A glutamate juts from a helix of this endonuclease, a negative charge with isoleucine on one side and alanine on the other. That helix, a neighbouring loop and a few strands form the site facing our binder, an antibody Fv.

Target sequence: MSETPWWLYLLDCDGRLYTGISTDPQRRYQEHLSGGPKGARFTRAATQVSLLWSAEIGDRSLALRAEHRLRKLPRTRKLAVIEASLDGPAIKTLLSL

Starting antibody: VH: EVQLVESGGGLVQPGGSLRLSCAASGLTDQQPYQRWVRQAPGKGLEWVSLIKDNGNINYADSVKGRFIISRHNSKNILYLQMNSLRAEDTAVYFCARRIIEEKKYVWGQGTAVTVSA VL: DIQLTQSPSFLSASVGDRVTITCRASQGDIWVVAWYQQKPGRAPKLLIYAASFLQSGVPSRFSGSGSGTVFTLTISSLQPEDFATYYCQQRSFGSFTFGQGTKLEIK

This is the structural model for those sequences.
Amino acid sequence: MSETPWWLYLLDCDGRLYTGISTDPQRRYQEHLSGGPKGARFTRAATQVSLLWSAEIGDRSLALRAEHRLRKLPRTRKLAVIEASLDGPAIKTLLSL
Amino acid sequence: EVQLVESGGGLVQPGGSLRLSCAASGLTDQQPYQRWVRQAPGKGLEWVSLIKDNGNINYADSVKGRFIISRHNSKNILYLQMNSLRAEDTAVYFCARRIIEEKKYVWGQGTAVTVSA
Amino acid sequence: DIQLTQSPSFLSASVGDRVTITCRASQGDIWVVAWYQQKPGRAPKLLIYAASFLQSGVPSRFSGSGSGTVFTLTISSLQPEDFATYYCQQRSFGSFTFGQGTKLEIK
């Protein structure tokens, strides 16, 4: 049975960066955009939400570790991830995974 | 395939103005970061300006106060209004965009601007 | 502002040679570096992203390495189409910063 991969992603919420994981980043982005009960508390107050970047990571355990490490990076490094358009292998390497 | 085409370059006198355009085709829904980069004759690449997904803008120090980046999202056009032009602004101007789905940047072929008396 | 300095600025080499171009950052903690190739009259072409990852469609004779303040681009066996100008670039601080370029000429 094939397993649905987990993705790591970054949103812009009125200029603030949000780090998340999901099996479907585009669907999760739409949930954040809607501002309803399925959105995260961080994103529900935002007037503008954009999906800036996503990358396929792997299983949920690996994605959770990637999320933790990415979330702790300074804003300037998160912006560098976005601007370089890193793929899964590149971001895992840069996060020491 | 995403393609970018710059236009609006030409010959202008010092102190004059030009407006550059960058039309995009083949785009999907998302255009988070759009840029202008220039290259003076015989010189290296120099970034000029950035407009982010949320509309926030950055300029190189050499152009602050004289150049204005803007965009028309529904037409997929990026603009650079260049005012108070100087001889050192003479360059080929490229636009570049980050394409999320393809995880890369796409560059146009450039439009030439010459500032001379 | 981060400044990137490439060395050498000019390099003369023959087909088949191995060449190395160095990019040094004025400040540490440059995390993401790209390398571009540019031929006269053409837009820059991305070769290497994230310091060491080869862009799709780029020949394997190109490689990148480095971290912190020093990064290198290596071409293991020069081909005629490799004679061009090479730029390093960082994207870490809300802007593109380019090195001054290295012109690689045929000997």

All structures and binding effects here are computed, and none is measured. Numbering runs sequentially along each chain. Antibody residues are marked heavy or light, and the rest, like that glutamate, Glu83, are the target's. Each candidate is compared with the parent sequence, the best design so far.

What happens if heavy lysine 103 goes to isoleucine, light tyrosine 49 to arginine and light phenylalanine 53 to valine? The lysine hydrogen-bonds to the Ser54 backbone, the tyrosine bonds to Asp87 and touches Ala90, and the phenylalanine covers Pro89, Ala90 and Thr93.

Prediction: The candidate underperforms in silico and is dropped. It has no reliable placement on the target. Losing two rings from one patch may be the cause, though no swap is tested alone.

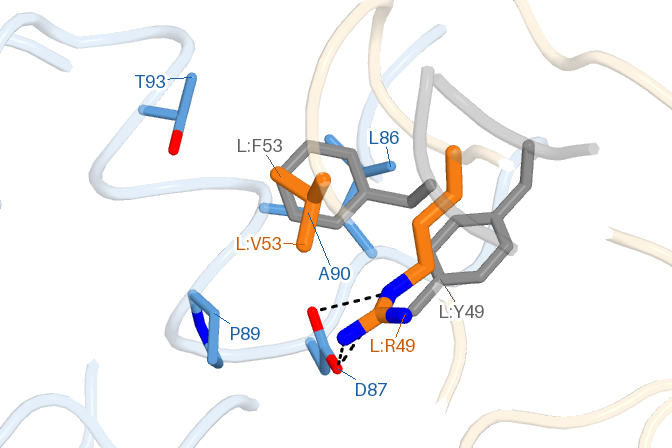
Light phenylalanine 53 to valine and light tyrosine 49 to arginine near Asp87, Pro89 and Ala90, with old side chains gray, new ones orange and target residues blue. Throughout, dashed lines are the polar contacts of just the one model drawn; only those that persist from model to model count as bonds in the text.

How about heavy arginine 98 to leucine, heavy lysine 104 to glycine and light phenylalanine 93 to serine? The arginine lies against Ile82 and hydrogen-bonds to Ser85 and the backbones of Leu52 and Ile82. The lysine grazes Ser85, and the phenylalanine has no lasting contact.

Prediction: The modelled interface improves, and all three swaps carry forward. Heavy Leu98 keeps the Ile82 contact, the heavy Gly104 backbone bonds to Ser85, and light Ser93 skims Thr76. Heavy Pro32 gains Leu52, and heavy Ile100 gains Leu51. This greasy patch probably prefers leucine to a buried charge.

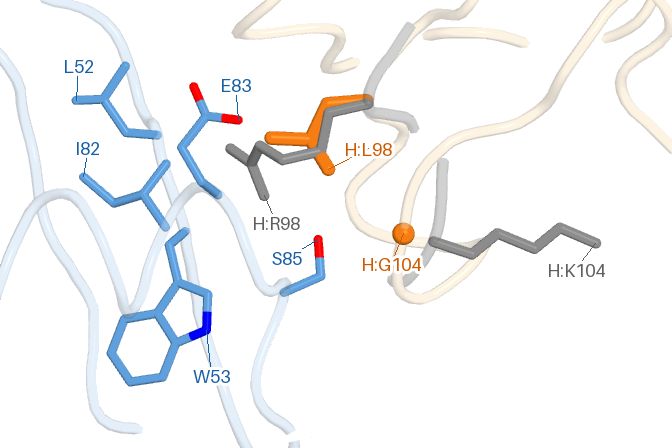
Heavy arginine 98 to leucine and heavy lysine 104 to glycine, with Leu52, Ile82 and Ser85.

Heavy Ile100 rests on Leu51 and Leu52, while light Trp31 spans Leu73, Arg77, Val81 and Leu94. What follows from heavy isoleucine 100 to glutamine and light tryptophan 31 to aspartate?

Prediction: Weaker predicted binding leaves the parent sequence in place. The complex cannot be modelled with confidence, plausibly because both swaps put polar groups against largely hydrophobic surfaces.

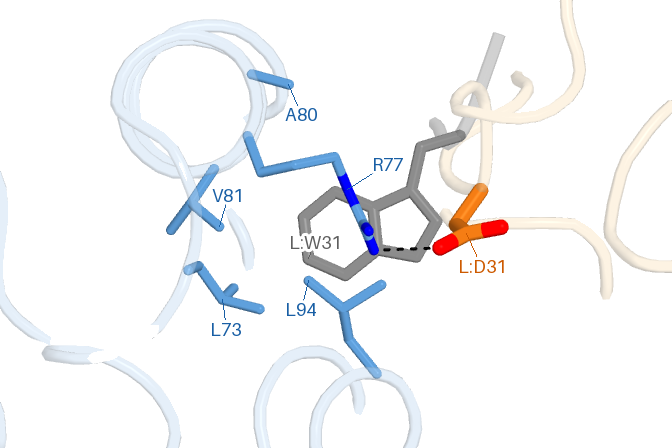
Light tryptophan 31 to aspartate, with Leu73, Arg77, Val81 and Leu94.

Heavy Asp53 hydrogen-bonds to Ser50, and light Phe96 only brushes Glu83. How does a candidate fare with heavy aspartate 53 to histidine and light phenylalanine 96 to tryptophan?

Prediction: It outperforms the parent sequence in silico and replaces it. Heavy His53 touches Ser50 and Leu52 and bonds to Asp12, which heavy Asn54 releases. Light Trp96 bonds to Glu83. Both new rings can donate a hydrogen bond to an acid, and removing a negative charge near Asp12 likely helps too.

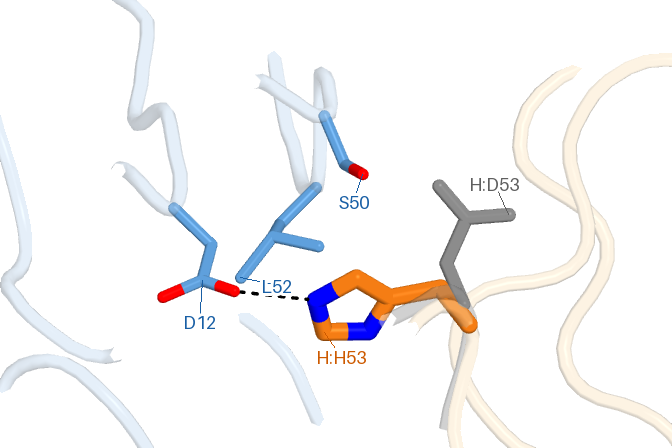
Heavy aspartate 53 to histidine, with Asp12, Ser50 and Leu52.

What do heavy tyrosine 33 to isoleucine, heavy isoleucine 100 to tryptophan and light arginine 91 to proline do? The tyrosine and arginine both lie against Glu83, the arginine also bonding to its backbone, and the isoleucine covers Leu51 and Leu52.

Prediction: Together they are expected to hurt, so none is kept. Heavy Ile33 makes only glancing contact, heavy Trp100 meets Trp53 instead of the leucines, and light Pro91 touches Glu83 and Ala84 without the bond. Heavy His53 also loses Asp12, suggesting a disturbance beyond the swapped positions.

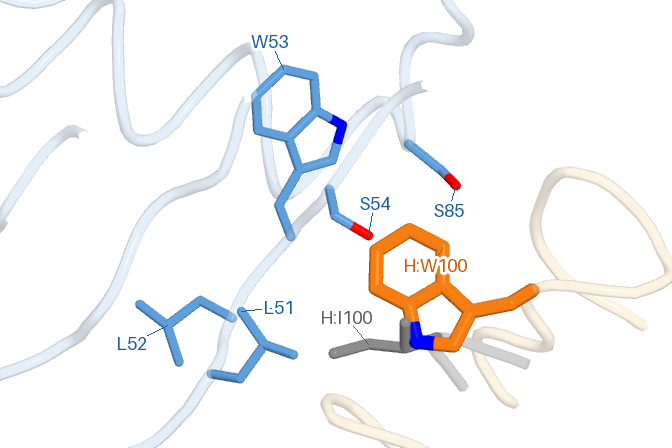
Heavy isoleucine 100 to tryptophan, with Leu51, Leu52 and Trp53.

Heavy Leu98 contacts Ile82, light Val32 grazes Ala80 and Ala84, and light Ser93 touches Leu79. What comes of heavy leucine 98 to aspartate, light valine 32 to isoleucine and light serine 93 to alanine?

Prediction: The modelled interface deteriorates sharply, and the parent sequence stands. Light Ile32 sits closer to both alanines, but light Ala93 leaves Leu79 and heavy Asp98 hardly reaches Ile82. Heavy Tyr105 and light Trp96 lose their bonds to Glu83. An acid placed near that glutamate is the likeliest culprit.

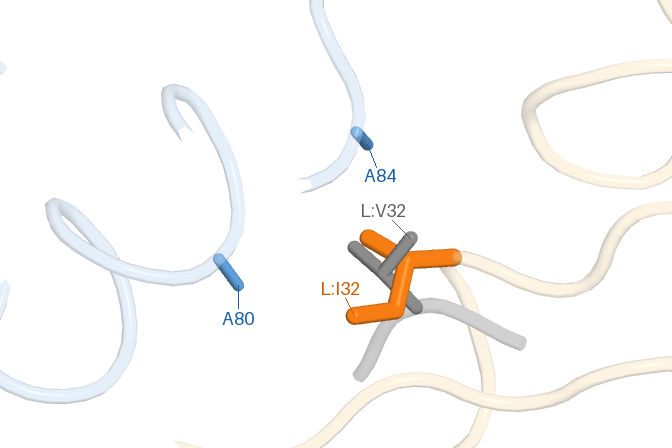
Light valine 32 to isoleucine, with Ala80 and Ala84.

What if heavy histidine 53 goes to tyrosine, light phenylalanine 53 to tyrosine and light arginine 91 to serine? The histidine bonds to Asp12 beside Ser50 and Leu52, the phenylalanine covers Ala90 and Thr93, and the arginine holds the Glu83 backbone.

Prediction: Binding is predicted to be much weaker, and the swaps are discarded. With no trustworthy arrangement of the complex, contacts cannot explain why, although three separate parts of the interface change at once.

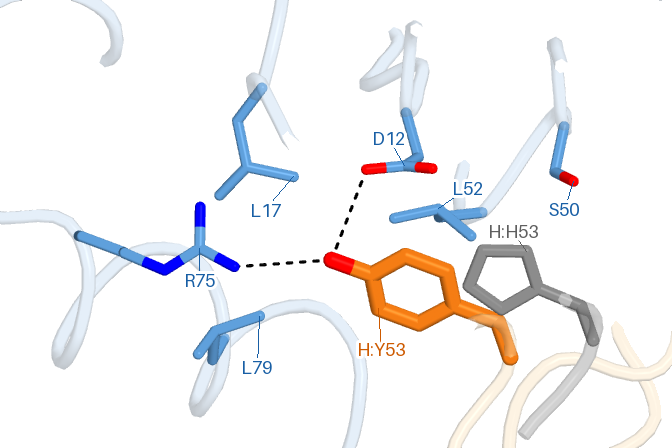
Heavy histidine 53 to tyrosine, with Asp12, Ser50 and Leu52.

Heavy Asn54 skims Asp12 and Gln48, and heavy Leu98 sits against Ile82. Where do heavy asparagine 54 to serine and heavy leucine 98 to proline lead?

Prediction: This pair underperforms in silico and is set aside. The serine has no stable partner, the proline only brushes Ser85, and light Trp96 loses its Glu83 bond. Proline probably lacks the reach for Ile82 and may bend the loop.

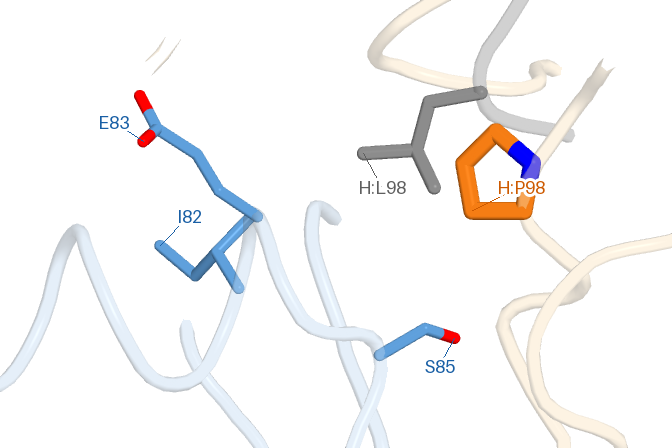
Heavy leucine 98 to proline, with Ile82, Glu83 and Ser85.

What is the effect of heavy threonine 28 to histidine, heavy glutamate 101 to serine and light valine 32 to leucine? Neither heavy residue has a regular contact, and the valine just reaches Ala80 and Ala84.

Prediction: Predicted binding is stronger, making this the new parent sequence. Light Leu32 settles against Ala80 and Glu83, and heavy Asp29 gains a hydrogen bond to Gln26. Leucine's reach may fill a gap along the helix. The heavy swaps still make no lasting contact, but could contribute through loop shape or charge.

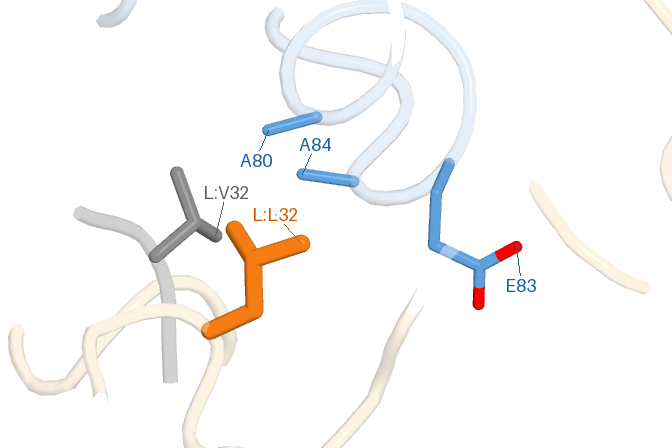
Light valine 32 to leucine, with Ala80, Glu83 and Ala84.

Heavy Gly104 now grazes Ser85, while light Tyr49 leans on Leu86 and bonds to Asp87. How do heavy glycine 104 to glutamine and light tyrosine 49 to aspartate fare?

Prediction: They are expected to hurt badly and go no further. The glutamine gains nothing, light Asp49 touches Ala84 instead, and the heavy chain loses Gln26 and Leu51. Repulsion from Asp87 and crowding in the heavy loop are both plausible.

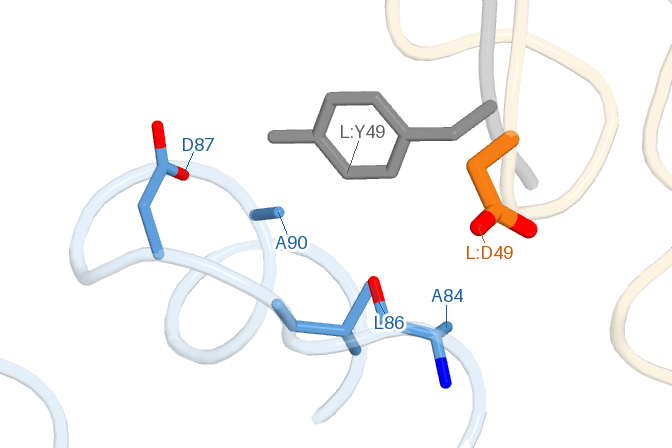
Light tyrosine 49 to aspartate, with Ala84, Leu86 and Asp87.

What about heavy histidine 53 to lysine, light tryptophan 31 to tyrosine and light tyrosine 49 to glutamate? The histidine engages Asp12 and Leu52, the tryptophan Arg77 and Ala80, and the tyrosine Leu86 and Asp87.

Prediction: The modelled interface deteriorates, so the parent sequence stays. Light Tyr31 keeps both contacts and adds Leu94, but light Glu49 trades its partners for Ala84. Heavy Lys53 merely skims Tyr29 and Ser50, forming no salt bridge with Asp12. Opposite charge alone seems insufficient there.

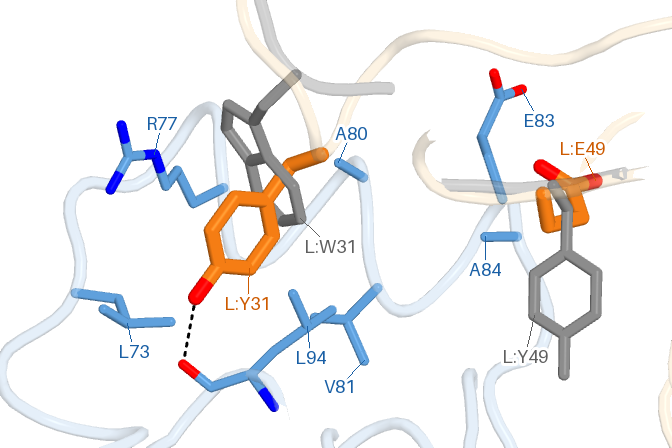
Light tryptophan 31 to tyrosine and light tyrosine 49 to glutamate near Arg77, Ala80 and Ala84, with the old binder laid onto the new pose.

Heavy Ile99 has no consistent contact, heavy Ile100 covers Leu51 and Leu52, and light Arg91 holds Glu83. What results from heavy isoleucine 99 to valine, heavy isoleucine 100 to valine and light arginine 91 to glycine?

Prediction: The candidate underperforms in silico and is not kept. Heavy Val99 stays clear of the target and heavy Val100 retains both leucines, but light Gly91 and Leu32 lose Glu83. The missing arginine is the most visible suspect.

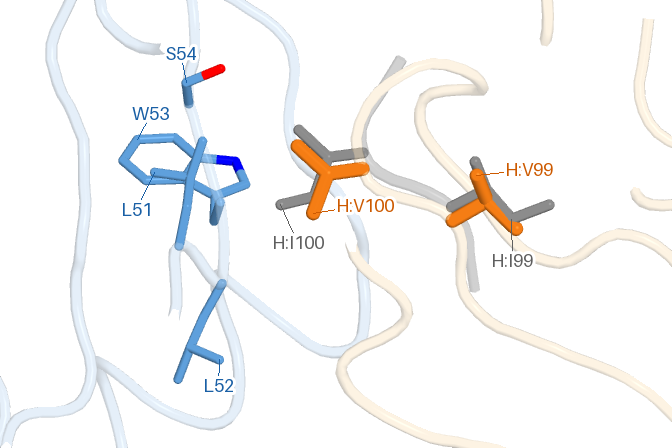
Heavy isoleucine 100 to valine and heavy isoleucine 99 to valine, with Leu51 and Leu52.

How does the target take heavy tyrosine 33 to lysine and heavy histidine 53 to phenylalanine? The tyrosine flanks Glu83, and the histidine touches Leu52 and bonds to Asp12.

Prediction: Predicted binding is far weaker, and both are dropped. Heavy Lys33 forms a salt bridge with Glu83, yet the same loop loses Gln26, Leu51 and Leu52. Heavy Phe53 touches Asp12 and Leu52 but cannot hydrogen-bond. The new salt bridge apparently fails to repay these losses.

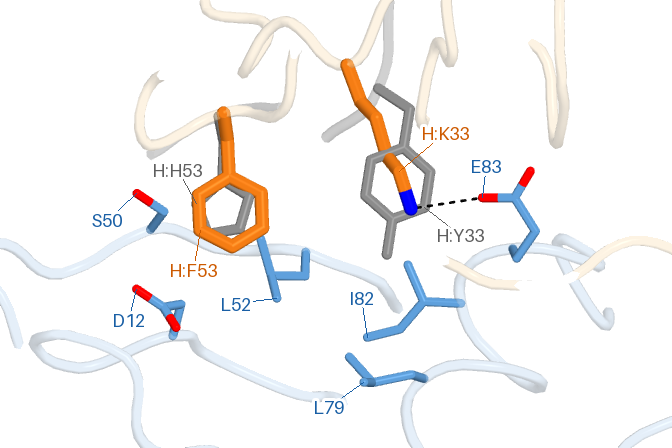
Heavy histidine 53 to phenylalanine and heavy tyrosine 33 to lysine, with Asp12, Leu52 and Glu83.

Heavy Leu98 meets Ile82, light Leu32 meets Ala80 and Glu83, and light Ser93 brushes Leu79 and Glu83. What happens with heavy leucine 98 to lysine, light leucine 32 to alanine and light serine 93 to isoleucine?

Prediction: The combination is expected to hurt and is left behind. Heavy Lys98 bonds to Ser85 and the Ile82 backbone, much as arginine does, and light Ile93 contacts Leu79. Light Ala32 falls short of the helix. That gap and the cost of burying a charge may outweigh the gains.

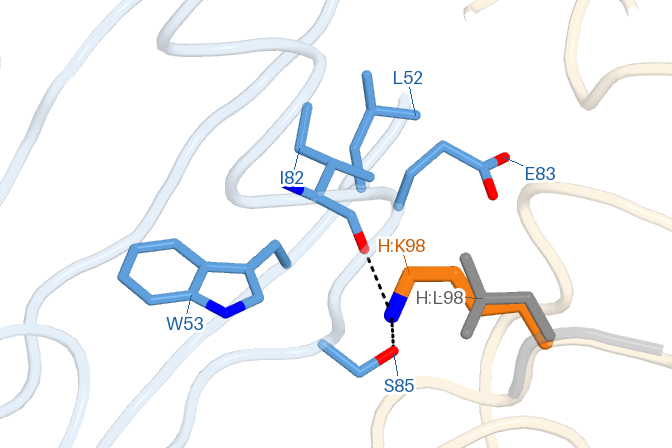
Heavy leucine 98 to lysine, with Ile82 and Ser85.

What follows heavy arginine 35 to serine, light tyrosine 49 to glycine and light tryptophan 96 to arginine? The arginine forms a salt bridge with Glu83, the tryptophan hydrogen-bonds to it, and the tyrosine engages Leu86 and Asp87.

Prediction: Predicted binding is about the same, and the parent sequence remains. Heavy Ser35 lets go, but light Arg96 takes over the salt bridge. Light Gly49 only grazes Ala84, while light Phe53 picks up Leu86 and Leu94. Other residues appear to compensate for the losses.

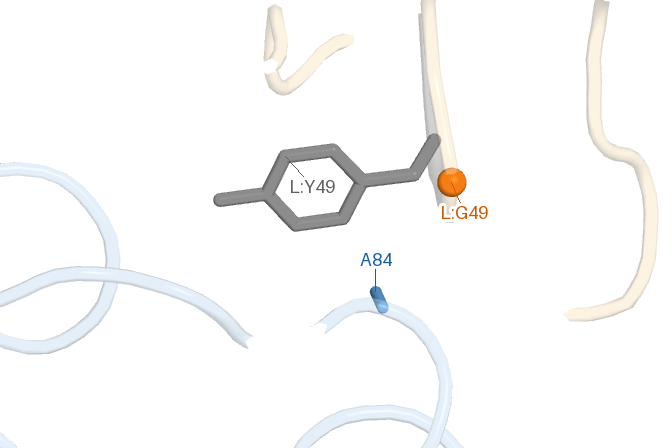
Light tyrosine 49 to glycine near Ala84, with the old binder laid onto the new pose.

Heavy Ile100 lies over Leu51 and Leu52, and light Val33 has no stable contact. What do heavy isoleucine 100 to valine and light valine 33 to phenylalanine bring?

Prediction: The modelled interface deteriorates, and neither swap stays. The antibody shifts, leaving heavy Val100 just within reach of Ser85. Valine keeps both leucines in an earlier candidate, so the bulky light Phe33 may drive the movement despite having no target contact itself.

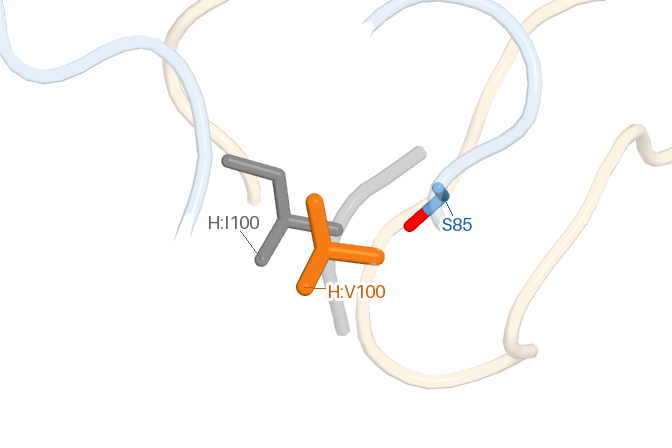
Heavy isoleucine 100 to valine near Ser85, with the old binder laid onto the new pose.

How do heavy glutamine 30 to lysine and light phenylalanine 53 to serine compare? The glutamine rests against Leu51, and the phenylalanine against Ala90 and Thr93.

Prediction: They underperform in silico and are discarded. Heavy Lys30 only brushes Ser50, light Ser53 hardly reaches Ala90, and heavy Asp29 loses Gln26. Thinner contact at both edges probably explains it.

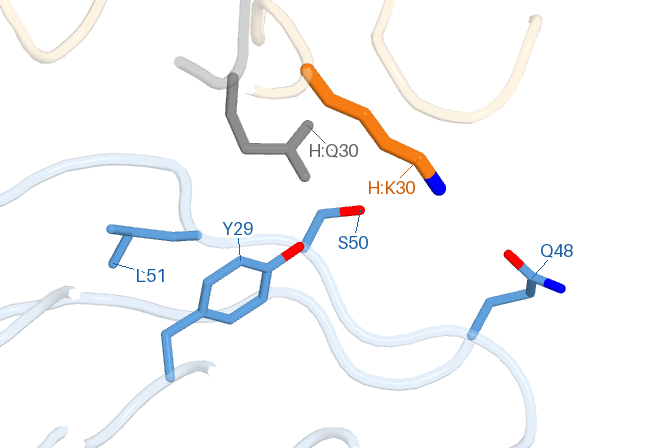
Heavy glutamine 30 to lysine, with Ser50 and Leu51.

Heavy Asp29 bonds to Gln26, heavy Tyr33 flanks Glu83, and heavy Gly104 grazes Ser85. What comes of heavy aspartate 29 to asparagine, tyrosine 33 to histidine and glycine 104 to phenylalanine?

Prediction: Much weaker predicted binding keeps the parent sequence in place. Heavy His33 bonds to Glu83, but the asparagine and phenylalanine find no partner. Heavy Gln30, Pro32 and Leu98 lose Leu51, Leu52 and Ile82, respectively, perhaps because the loops rearrange.

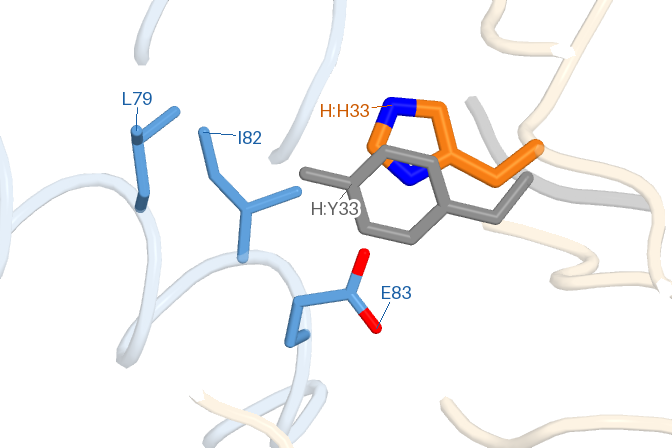
Heavy tyrosine 33 to histidine, with Leu79, Ile82 and Glu83.

The best design overall carries heavy His28, His53, Leu98, Ser101 and Gly104 with light Leu32, Ser93 and Trp96. It far outperforms the starting antibody in silico, and its interface is modelled with confidence.

Final antibody: VH: EVQLVESGGGLVQPGGSLRLSCAASGLHDQQPYQRWVRQAPGKGLEWVSLIKHNGNINYADSVKGRFIISRHNSKNILYLQMNSLRAEDTAVYFCARLIISEKGYVWGQGTAVTVSA VL: DIQLTQSPSFLSASVGDRVTITCRASQGDIWLVAWYQQKPGRAPKLLIYAASFLQSGVPSRFSGSGSGTVFTLTISSLQPEDFATYYCQQRSSGSWTFGQGTKLEIK

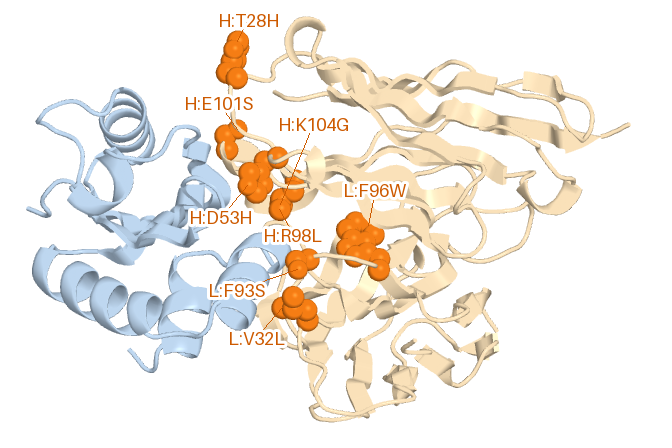
The whole final complex, with the target pale blue, the antibody pale orange and side chains that differ from the start as orange spheres.

So what does this target want? Swaps come in groups, so each preference is an inference. The predictions favor surrounding Glu83 with a salt bridge from heavy Arg35 (light Arg96 may substitute), hydrogen bonds from heavy Tyr105 and light Trp96, a backbone bond from light Arg91 and the ring of heavy Tyr33. At Asp12 they favor heavy His53, a compact ring that donates a hydrogen bond.

Leu51, Leu52 and Ile82 call for hydrophobic cover from heavy Pro32, Leu98 and Ile100, with heavy Asp29 and Gln30 holding the edge at Gln26 and Leu51. The light chain does best with Leu32 against Ala80 and aromatic rings at 31, 49 and 53.

The predictions argue against acids near Glu83 or Asp87, charge or proline at heavy 98, bulk at heavy 104, and gaining a polar bond at the expense of the hydrophobic contacts around it.